Target: DUF6881 domain-containing protein from Ponticaulis sp., whose sequence may be one domain of the whole: MADYLAVSWRHDFEEEPDLIYYEVQEDSSVTRMVEHFKDGALVRDNLELATAREDSETPLTCLCGGQFPAADKIDQVMKPPQFDVKPIAPRRFEGLFRAARNKD
Starting binder, a nanobody (both chains are numbered sequentially, not by an antibody scheme): QVQLAESGGGLVQPGGSLRLSCSASGGFRGVFAMGWYRQAPGKQRELVASIFRSEDDTTNYADSVKGRFTISRDNVEKRVYLEMNNLKPEDTAVYYCNAENIITDYWGQGTQVTVSS
The structures were modelled and the binding effects predicted by scoring those modelled interfaces; none of it was measured.

The first variant carried R29H and I102A, built on the starting design, which served as the first reference, meaning the best design so far. In the reference, binder Arg29, in CDR1, formed a salt bridge with target Glu35 and packed against Pro17 and Phe37, with target Lys103 an unfavorable like charge nearby. Binder Ile102, in CDR3, sat against target Tyr22, Met78 and Phe83. The R29H/I102A variant was scored, and the predicted verdict was strongly detrimental. The reference stood. The model found no dependable placement for either new side chain. A plausible reason is that histidine is a weaker positive partner for Glu35 while alanine is too small to fill isoleucine's place, though the two effects cannot be separated.

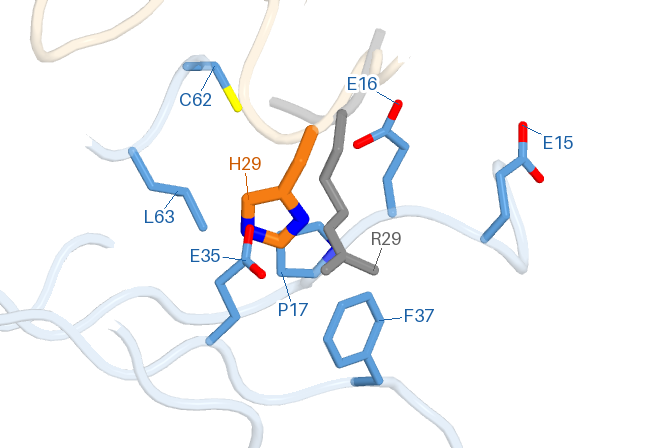
R29H, with the old side chain in gray, the new one in orange and target residues including Glu16, Glu35 and Phe37 in blue, the variant laid onto the earlier pose. Each close-up shows one of several predicted models, with close polar atoms joined by dashes; some don't hold up in repeat predictions, and the text doesn't count them.

The next variant combined G30R and A33L, both in CDR1. Gly30 of the binder offered only a backbone hydrogen bond to target Glu16, and Ala33 had no steady contact with the target. Carrying G30R and A33L, the binder was predicted to form a clearly stronger interaction with the target than the reference did, and both mutations were carried forward. Arg30 kept the backbone hydrogen bond, added salt bridges with target Glu16 and Glu35, and packed on Pro17, Phe37 and Thr61. Leu33 only grazed target Val77. Binder Arg29 gave up its bridge to Glu35, and the pose shifted. The new positive charge facing acidic residues probably helped, but A33L was never tested apart from it.

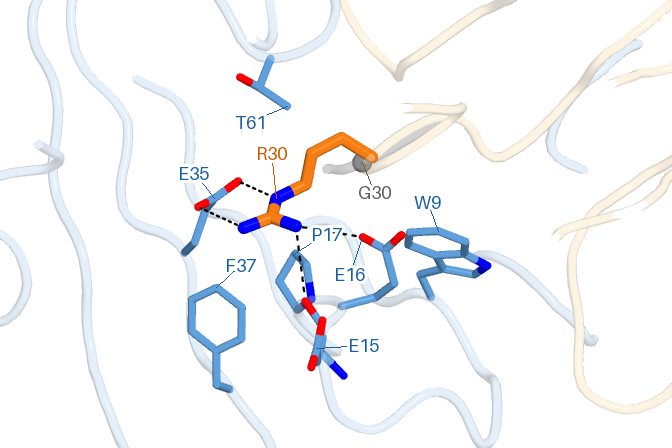
G30R, shown with target residues Glu15, Glu16, Glu35 and Phe37.

Three mutations came next: R29N, R53W and T104M. After the shift, binder Arg29 made only light contact around target Glu16 and Thr61. Arg53, in CDR2, was busier: its backbone hydrogen-bonded to target Trp9, and its side chain packed on Trp9 and Phe13 and formed a salt bridge with Glu16. Thr104, in CDR3, lightly touched target Cys62 and Gly66. The predicted verdict on the trio was greatly reduced binding, so the reference was kept. None of the three new residues could be placed reliably. Tryptophan could still have stacked on the aromatic neighbors, but it carries no charge to answer Glu16, which is a likely part of the loss.

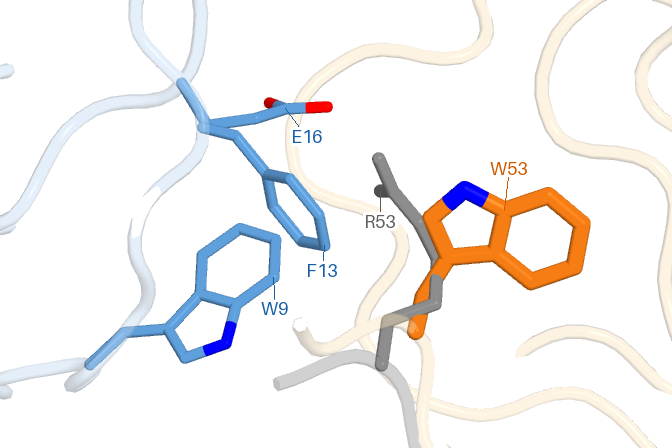
R53W, laid onto the earlier pose, with target residues Trp9, Phe13 and Glu16.

Another variant took R29D, T58S and I103M. Arg29 and Thr58 of the binder both had slight contacts, the latter with target Gln82. Ile103, in CDR3, was a center of the interface: it packed among target Tyr22, Val30, Leu63, Gly66, Gln67 and Phe68, and paired backbone to backbone with Gln67. By prediction, this combination was likely a major setback, and it was dropped. The modelled interface was too uncertain to read new contacts from. One probable contributor was R29D, which put a negative charge beside a target surface already rich in glutamate.

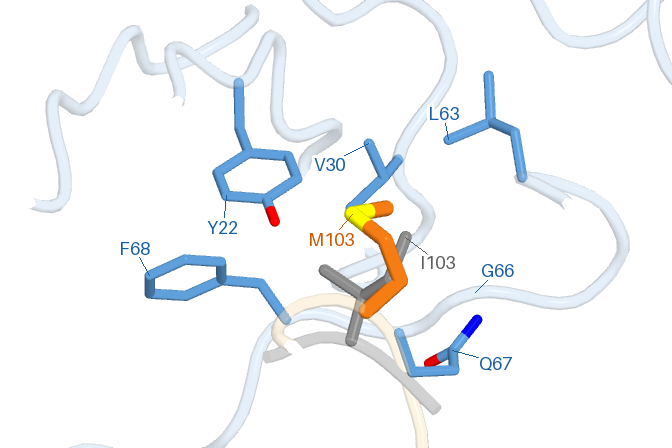
I103M, laid onto the earlier pose, with target residues Tyr22, Val30, Leu63 and Phe68.

F52S, E55P and I103V were then tried together. In the reference, binder Phe52, in CDR2, packed on target Gln82 and Phe83. Glu55, in the same loop, formed a salt bridge with target Arg10 and lay against His11 and Asp12. Ile103 held the CDR3 position just described. As a variant of the reference, this one was predicted to be a much weaker binder of the target, and nothing was carried forward. No replacement contact could be assigned with confidence. Serine gives up the greasy surface that faced Phe83, and proline the charge that faced Arg10, so either could have contributed, as could the slightly smaller valine.

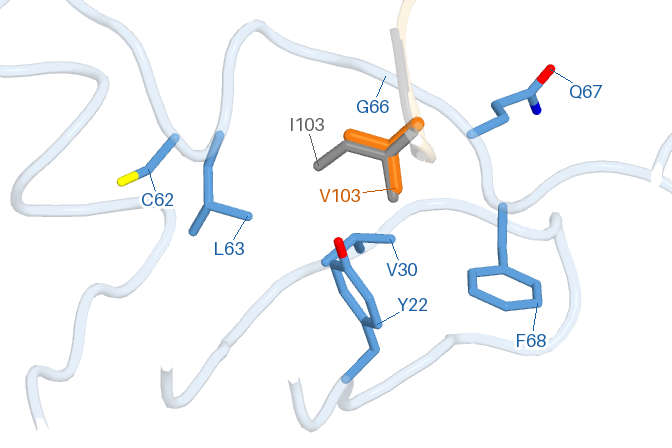
I103V, shown with target residues Tyr22, Val30, Gln67 and Phe68.

The following variant carried F52L and T104N. Phe52 was still packed on target Gln82 and Phe83, and Thr104 still only brushed Cys62 and Gly66. The interaction between the target and this variant was predicted to benefit plainly, and both mutations joined the reference. Leu52 rested on the same two target residues as the phenylalanine had, and Asn104 made similarly light contacts around Cys62 to Gly66. Elsewhere, binder Arg73 gained packing on target Phe13, while binder Asp105 lost a salt bridge with Lys73. These changes do not clearly explain the gain, nor show which mutation mattered more.

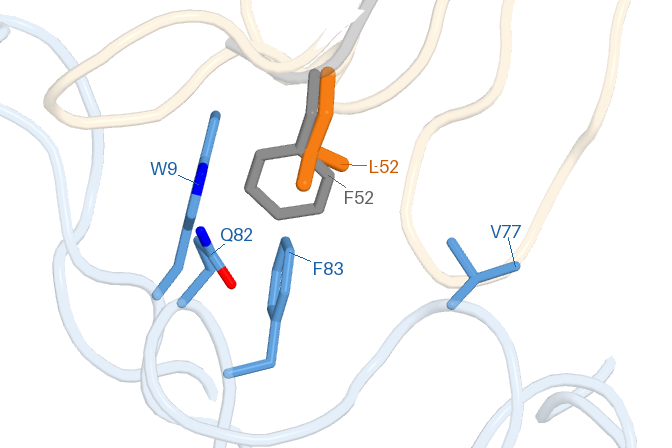
F52L, shown with target residues Trp9, Val77, Gln82 and Phe83.

L52F, E100Y and I103H were next, the first of them restoring the original phenylalanine. Leu52 was the residue packed on target Gln82 and Phe83, Glu100 in CDR3 formed a salt bridge with target Lys73, and Ile103 held its place by Tyr22 and Phe68. The variant was scored, with a strongly detrimental verdict predicted, and the reference did not change. The three new side chains had no trustworthy positions. Tyrosine cannot replace glutamate's charge opposite Lys73, and histidine is more polar than the isoleucine it replaced, so both swaps are suspects.

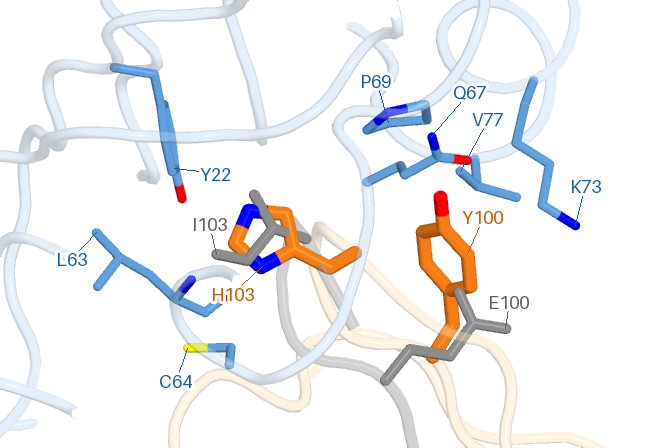
I103H and E100Y, shown with target residues Tyr22, Gln67, Lys73 and Val77.

V31I, F32V and N101T followed. In CDR1, binder Val31 packed on target Leu60, and Phe32 on Trp9, Val77, Met78 and Phe83. In CDR3, Asn101 hydrogen-bonded to the backbone of target Leu60. Carrying these three mutations, the binder was predicted to form a plainly stronger interaction than the reference, and all three were kept. Ile31 now lightly touched Trp9, Val32 packed on Trp9 and Phe83 only, and Thr101 merely brushed Thr61. Binder Leu33 gained packing on Val77, while binder Tyr106 lost its contact with Leu60. On balance the listed contacts grew fewer, so they do not account for the improvement.

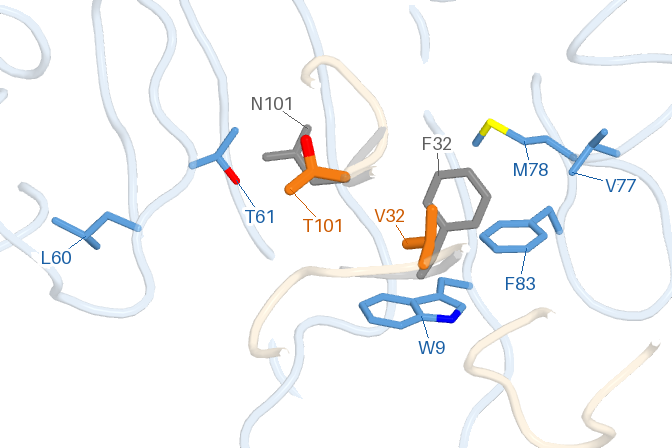
F32V and N101T, shown with target residues Trp9, Leu60, Val77 and Phe83.

E100L and I103L were paired next. Glu100 of the binder was still bridged to target Lys73, and Ile103 still packed deep among Tyr22, Val30, Leu63 and Phe68 while pairing with Gln67. The predicted verdict on the pair was greatly reduced binding, and the reference stayed. This time the new contacts could be read. Leu103 kept the backbone pairing and most of the packing but lost Leu63, while Leu100 lay on target Gln76 with no bridge to Lys73. Binder Leu52 also lost its packing on Gln82 and Phe83. The missing charge at position 100 is a reasonable suspect, though the altered shape at 103 may have mattered as well.

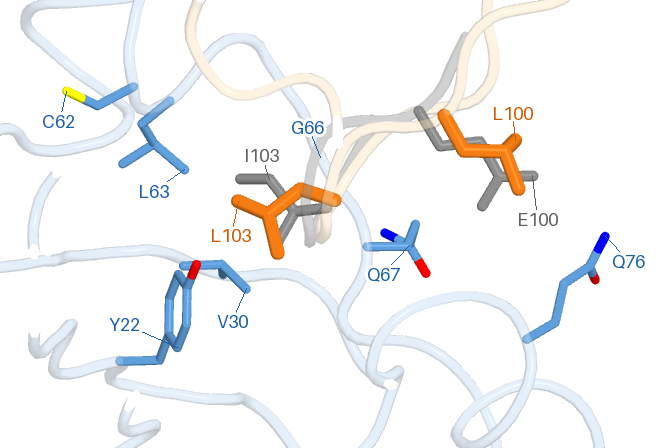
I103L and E100L, shown with target residues Tyr22, Leu63, Gln67 and Gln76.

The next variant held V32Y, S54N and E55S. Val32 packed on target Trp9 and Phe83, and Ser54, in CDR2, on Gln82. Glu55 paired with target Arg10 through both backbone and salt bridge, despite the like charge of Asp12 nearby. By prediction this was likely a setback, a plain one, and the mutations were left behind. Tyr32 kept its neighbors and added Met78, but Asn54 only brushed Gln82, and Ser55 lost every contact with Arg10. Serine has no charge to offer that arginine, which probably outweighed the extra aromatic surface.

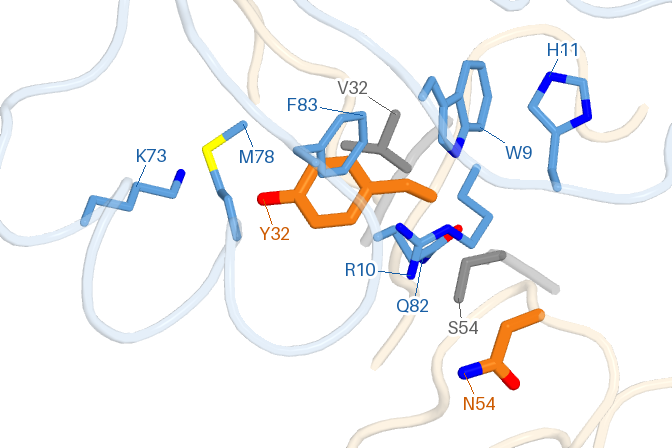
V32Y and S54N, shown with target residues Trp9, Met78, Gln82 and Phe83.

L52Y, R53M and I103Y came together in another variant. The binder residues replaced were Leu52 on target Gln82 and Phe83, Arg53 with its salt bridge to Glu16 and packing on Phe13, and Ile103 in its pocket of mostly greasy residues. As a variant of the reference, it was predicted to be a much weaker binder of the target, and was not adopted. The model gave no reliable position for any of the new residues. Methionine is uncharged and could not have kept the bridge to Glu16, and tyrosine is bulkier and more polar than isoleucine.

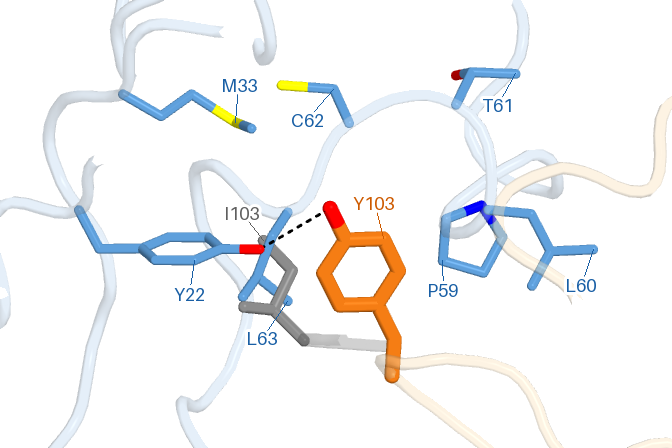
I103Y, shown with target residues Tyr22, Leu60, Cys62 and Leu63.

S54L, I102A and I103F were tried next. Ser54 packed on target Gln82. Binder Ile102 had by now settled against target Val7, Ile20, Tyr22 and Met78, beside Ile103 in its usual place. The interaction between the target and this variant was predicted to suffer badly, so the reference remained. Its contacts could not be resolved. Alanine removes much of the greasy surface at 102, and phenylalanine changes the shape at 103; either is a credible cause.

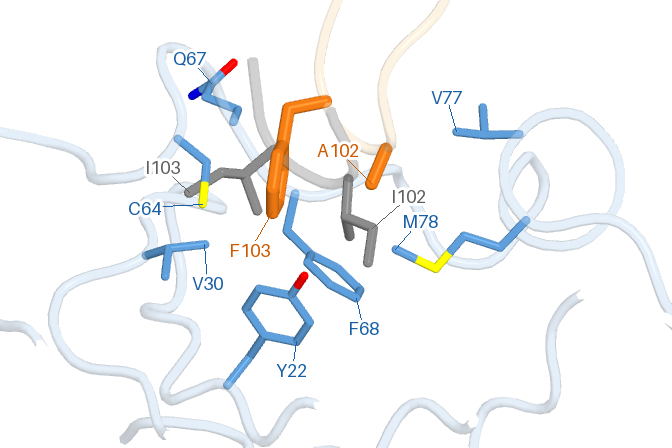
I103F and I102A, shown with target residues Tyr22, Val30, Phe68 and Met78.

Another trio was L33F, S54D and I102R. Leu33 packed on target Val77, Ser54 on Gln82, and Ile102 on the greasy group of Val7, Ile20, Tyr22 and Met78. The variant was scored, and the predicted verdict was strongly detrimental; the reference was retained. No new contact was dependable. The likeliest fault is the arginine at 102, a charge set among residues that offer it no evident partner.

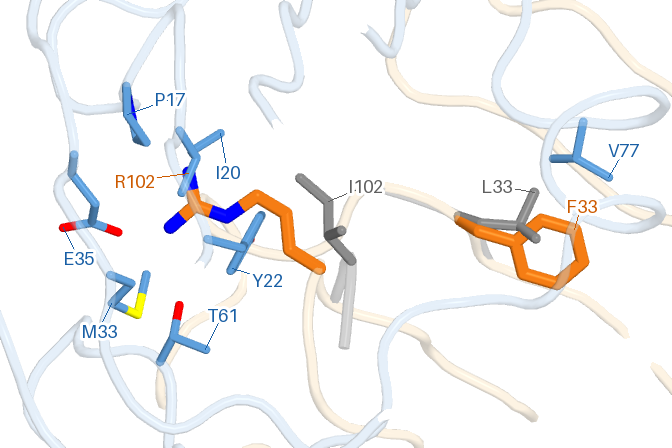
I102R and L33F, laid onto the earlier pose, with target residues Ile20, Tyr22, Met33 and Val77.

R29W and S54R were then combined. Arg29 of the binder now formed a salt bridge with target Glu15, and Ser54 packed on Gln82. Carrying both mutations, the binder was predicted to form a far weaker interaction than the reference, which was left as it was. Trp29 did pack on target Phe13 and Glu16, but without the bridge. Arg54 left Gln82 and came close to target Lys79, a like charge. Binder Arg30 also lost its hydrogen bonds to Glu15 and Glu16. Lost attraction at 29 and added repulsion at 54 would both fit the result.

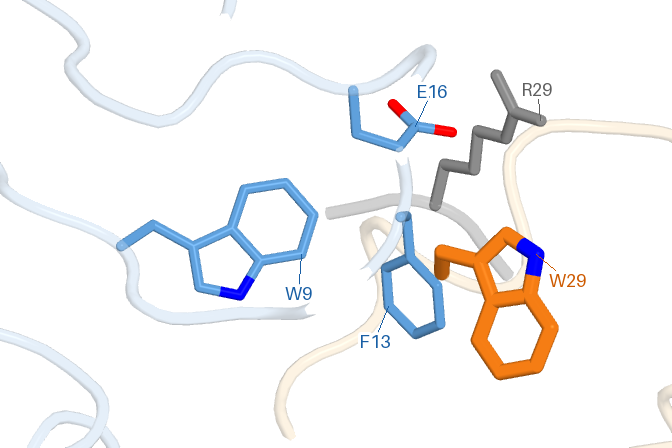
R29W, with the old binder laid onto the new pose, and target residues Trp9, Phe13 and Glu16.

L52S and I102Y made up the next variant. Leu52 packed on target Gln82 and Phe83, and Ile102 on Val7, Ile20, Tyr22 and Met78. The predicted verdict on the pair was greatly reduced binding, and neither was taken up. Neither new side chain had a trustworthy position. Serine is small and polar where leucine had covered Phe83, and tyrosine brings bulk and a hydroxyl to a greasy site, so both probably fit poorly.

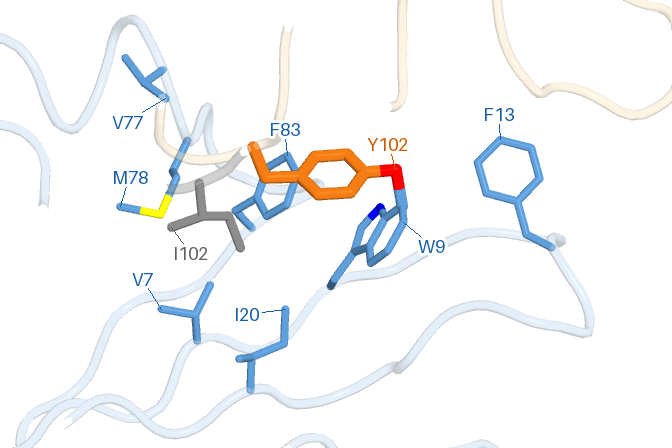
I102Y, shown with target residues Val7, Ile20, Met78 and Phe83.

L52F returned, this time with E55D. Leu52 was again the residue on target Gln82 and Phe83, and Glu55 the partner of Arg10. By prediction the pair was likely a plain setback, and the reference was unchanged. Phe52 moved to target Val77 and Lys79, leaving its former neighbors. Asp55 lost the backbone pairing, packing and salt bridge with Arg10, keeping only the unfavorable proximity to Asp12. Aspartate has glutamate's charge on a shorter side chain, so reach may be what was missing.

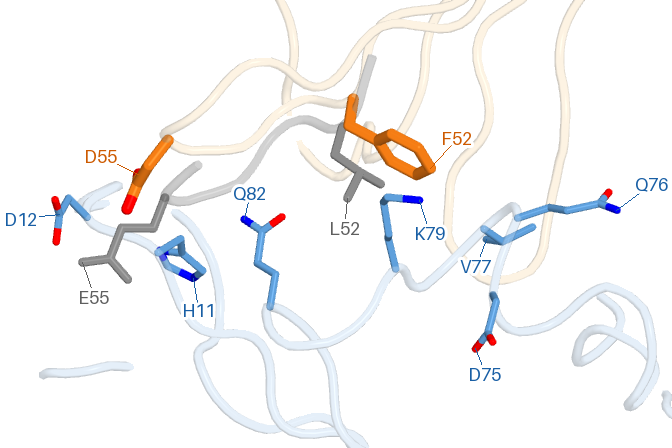
L52F and E55D, shown with target residues Asp12, Val77, Lys79 and Gln82.

D56N and I103H were also tested together. Asp56, in CDR2, barely met target Gln82, whereas Ile103 had its full set of contacts around Tyr22, Val30, Leu63 and Phe68, plus the backbone pairing with Gln67. As a variant of the reference, this was predicted to be a much weaker binder, and it was set aside. The modelled interface gave no dependable contacts. Since Asp56 had so little to lose, the more polar histidine at 103 is the likelier cause, though D56N was not tested alone.

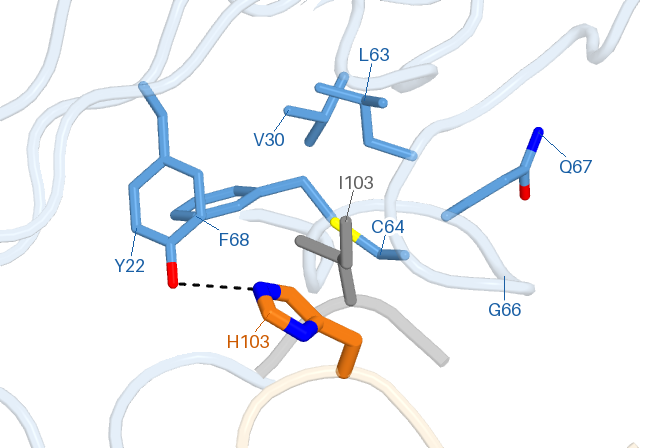
I103H, shown with target residues Tyr22, Val30, Leu63 and Phe68.

The best design overall was therefore the reference reached with V31I, F32V and N101T, which also carried G30R, A33L, F52L and T104N. It was predicted to bind far better than the starting nanobody: QVQLAESGGGLVQPGGSLRLSCSASGGFRRIVLMGWYRQAPGKQRELVASILRSEDDTTNYADSVKGRFTISRDNVEKRVYLEMNNLKPEDTAVYYCNAETIINDYWGQGTQVTVSS

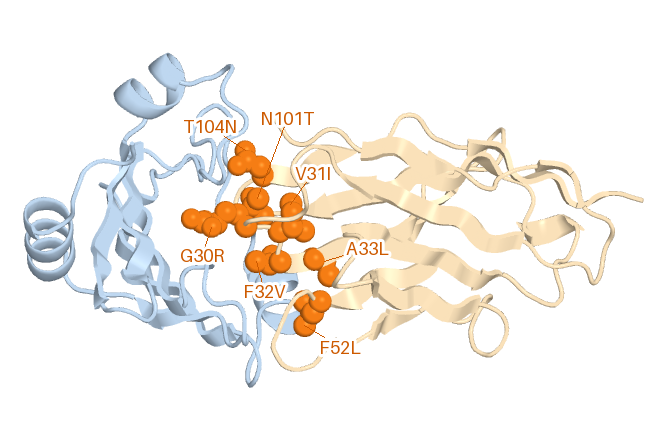
The whole final complex, with the target in pale blue, the binder in pale orange and the side chains that differ from the start as orange spheres.

What this target appears to want is a greasy CDR3 tip flanked by well-placed charges. The predictions favor isoleucine at binder position 103, against target Tyr22, Val30, Leu63 and Phe68: valine, leucine, methionine, phenylalanine, tyrosine and histidine all lost there, though always in company. Isoleucine at 102 is favored likewise, over alanine, arginine and tyrosine.

Around that core, charge should be matched. Arginine suits positions 29, 30 and 53, which face target Glu15, Glu16 and Glu35; every replacement tried at 29 or 53 came with a predicted loss. Glutamate suits position 55, opposite Arg10, where even aspartate appeared in a losing pair, and position 100, opposite Lys73. At 54, small serine is the safer choice, since larger or charged residues appeared only in losing variants.

At 52, leucine is favored over phenylalanine, serine and tyrosine, and at 32 valine sat in a winning set while tyrosine sat in a losing one. Leucine at 33 is supported more loosely, by a gain it shared with G30R. The roles of Ile31, Thr101 and Asn104 remain unclear, because they arrived with other mutations and touch the target only lightly. The things to avoid are polar or charged groups at the CDR3 tip, lost charges opposite Glu16, Arg10 or Lys73, and a positive charge near Lys79. Because no mutation was tried alone, testing them singly would be the most useful next step.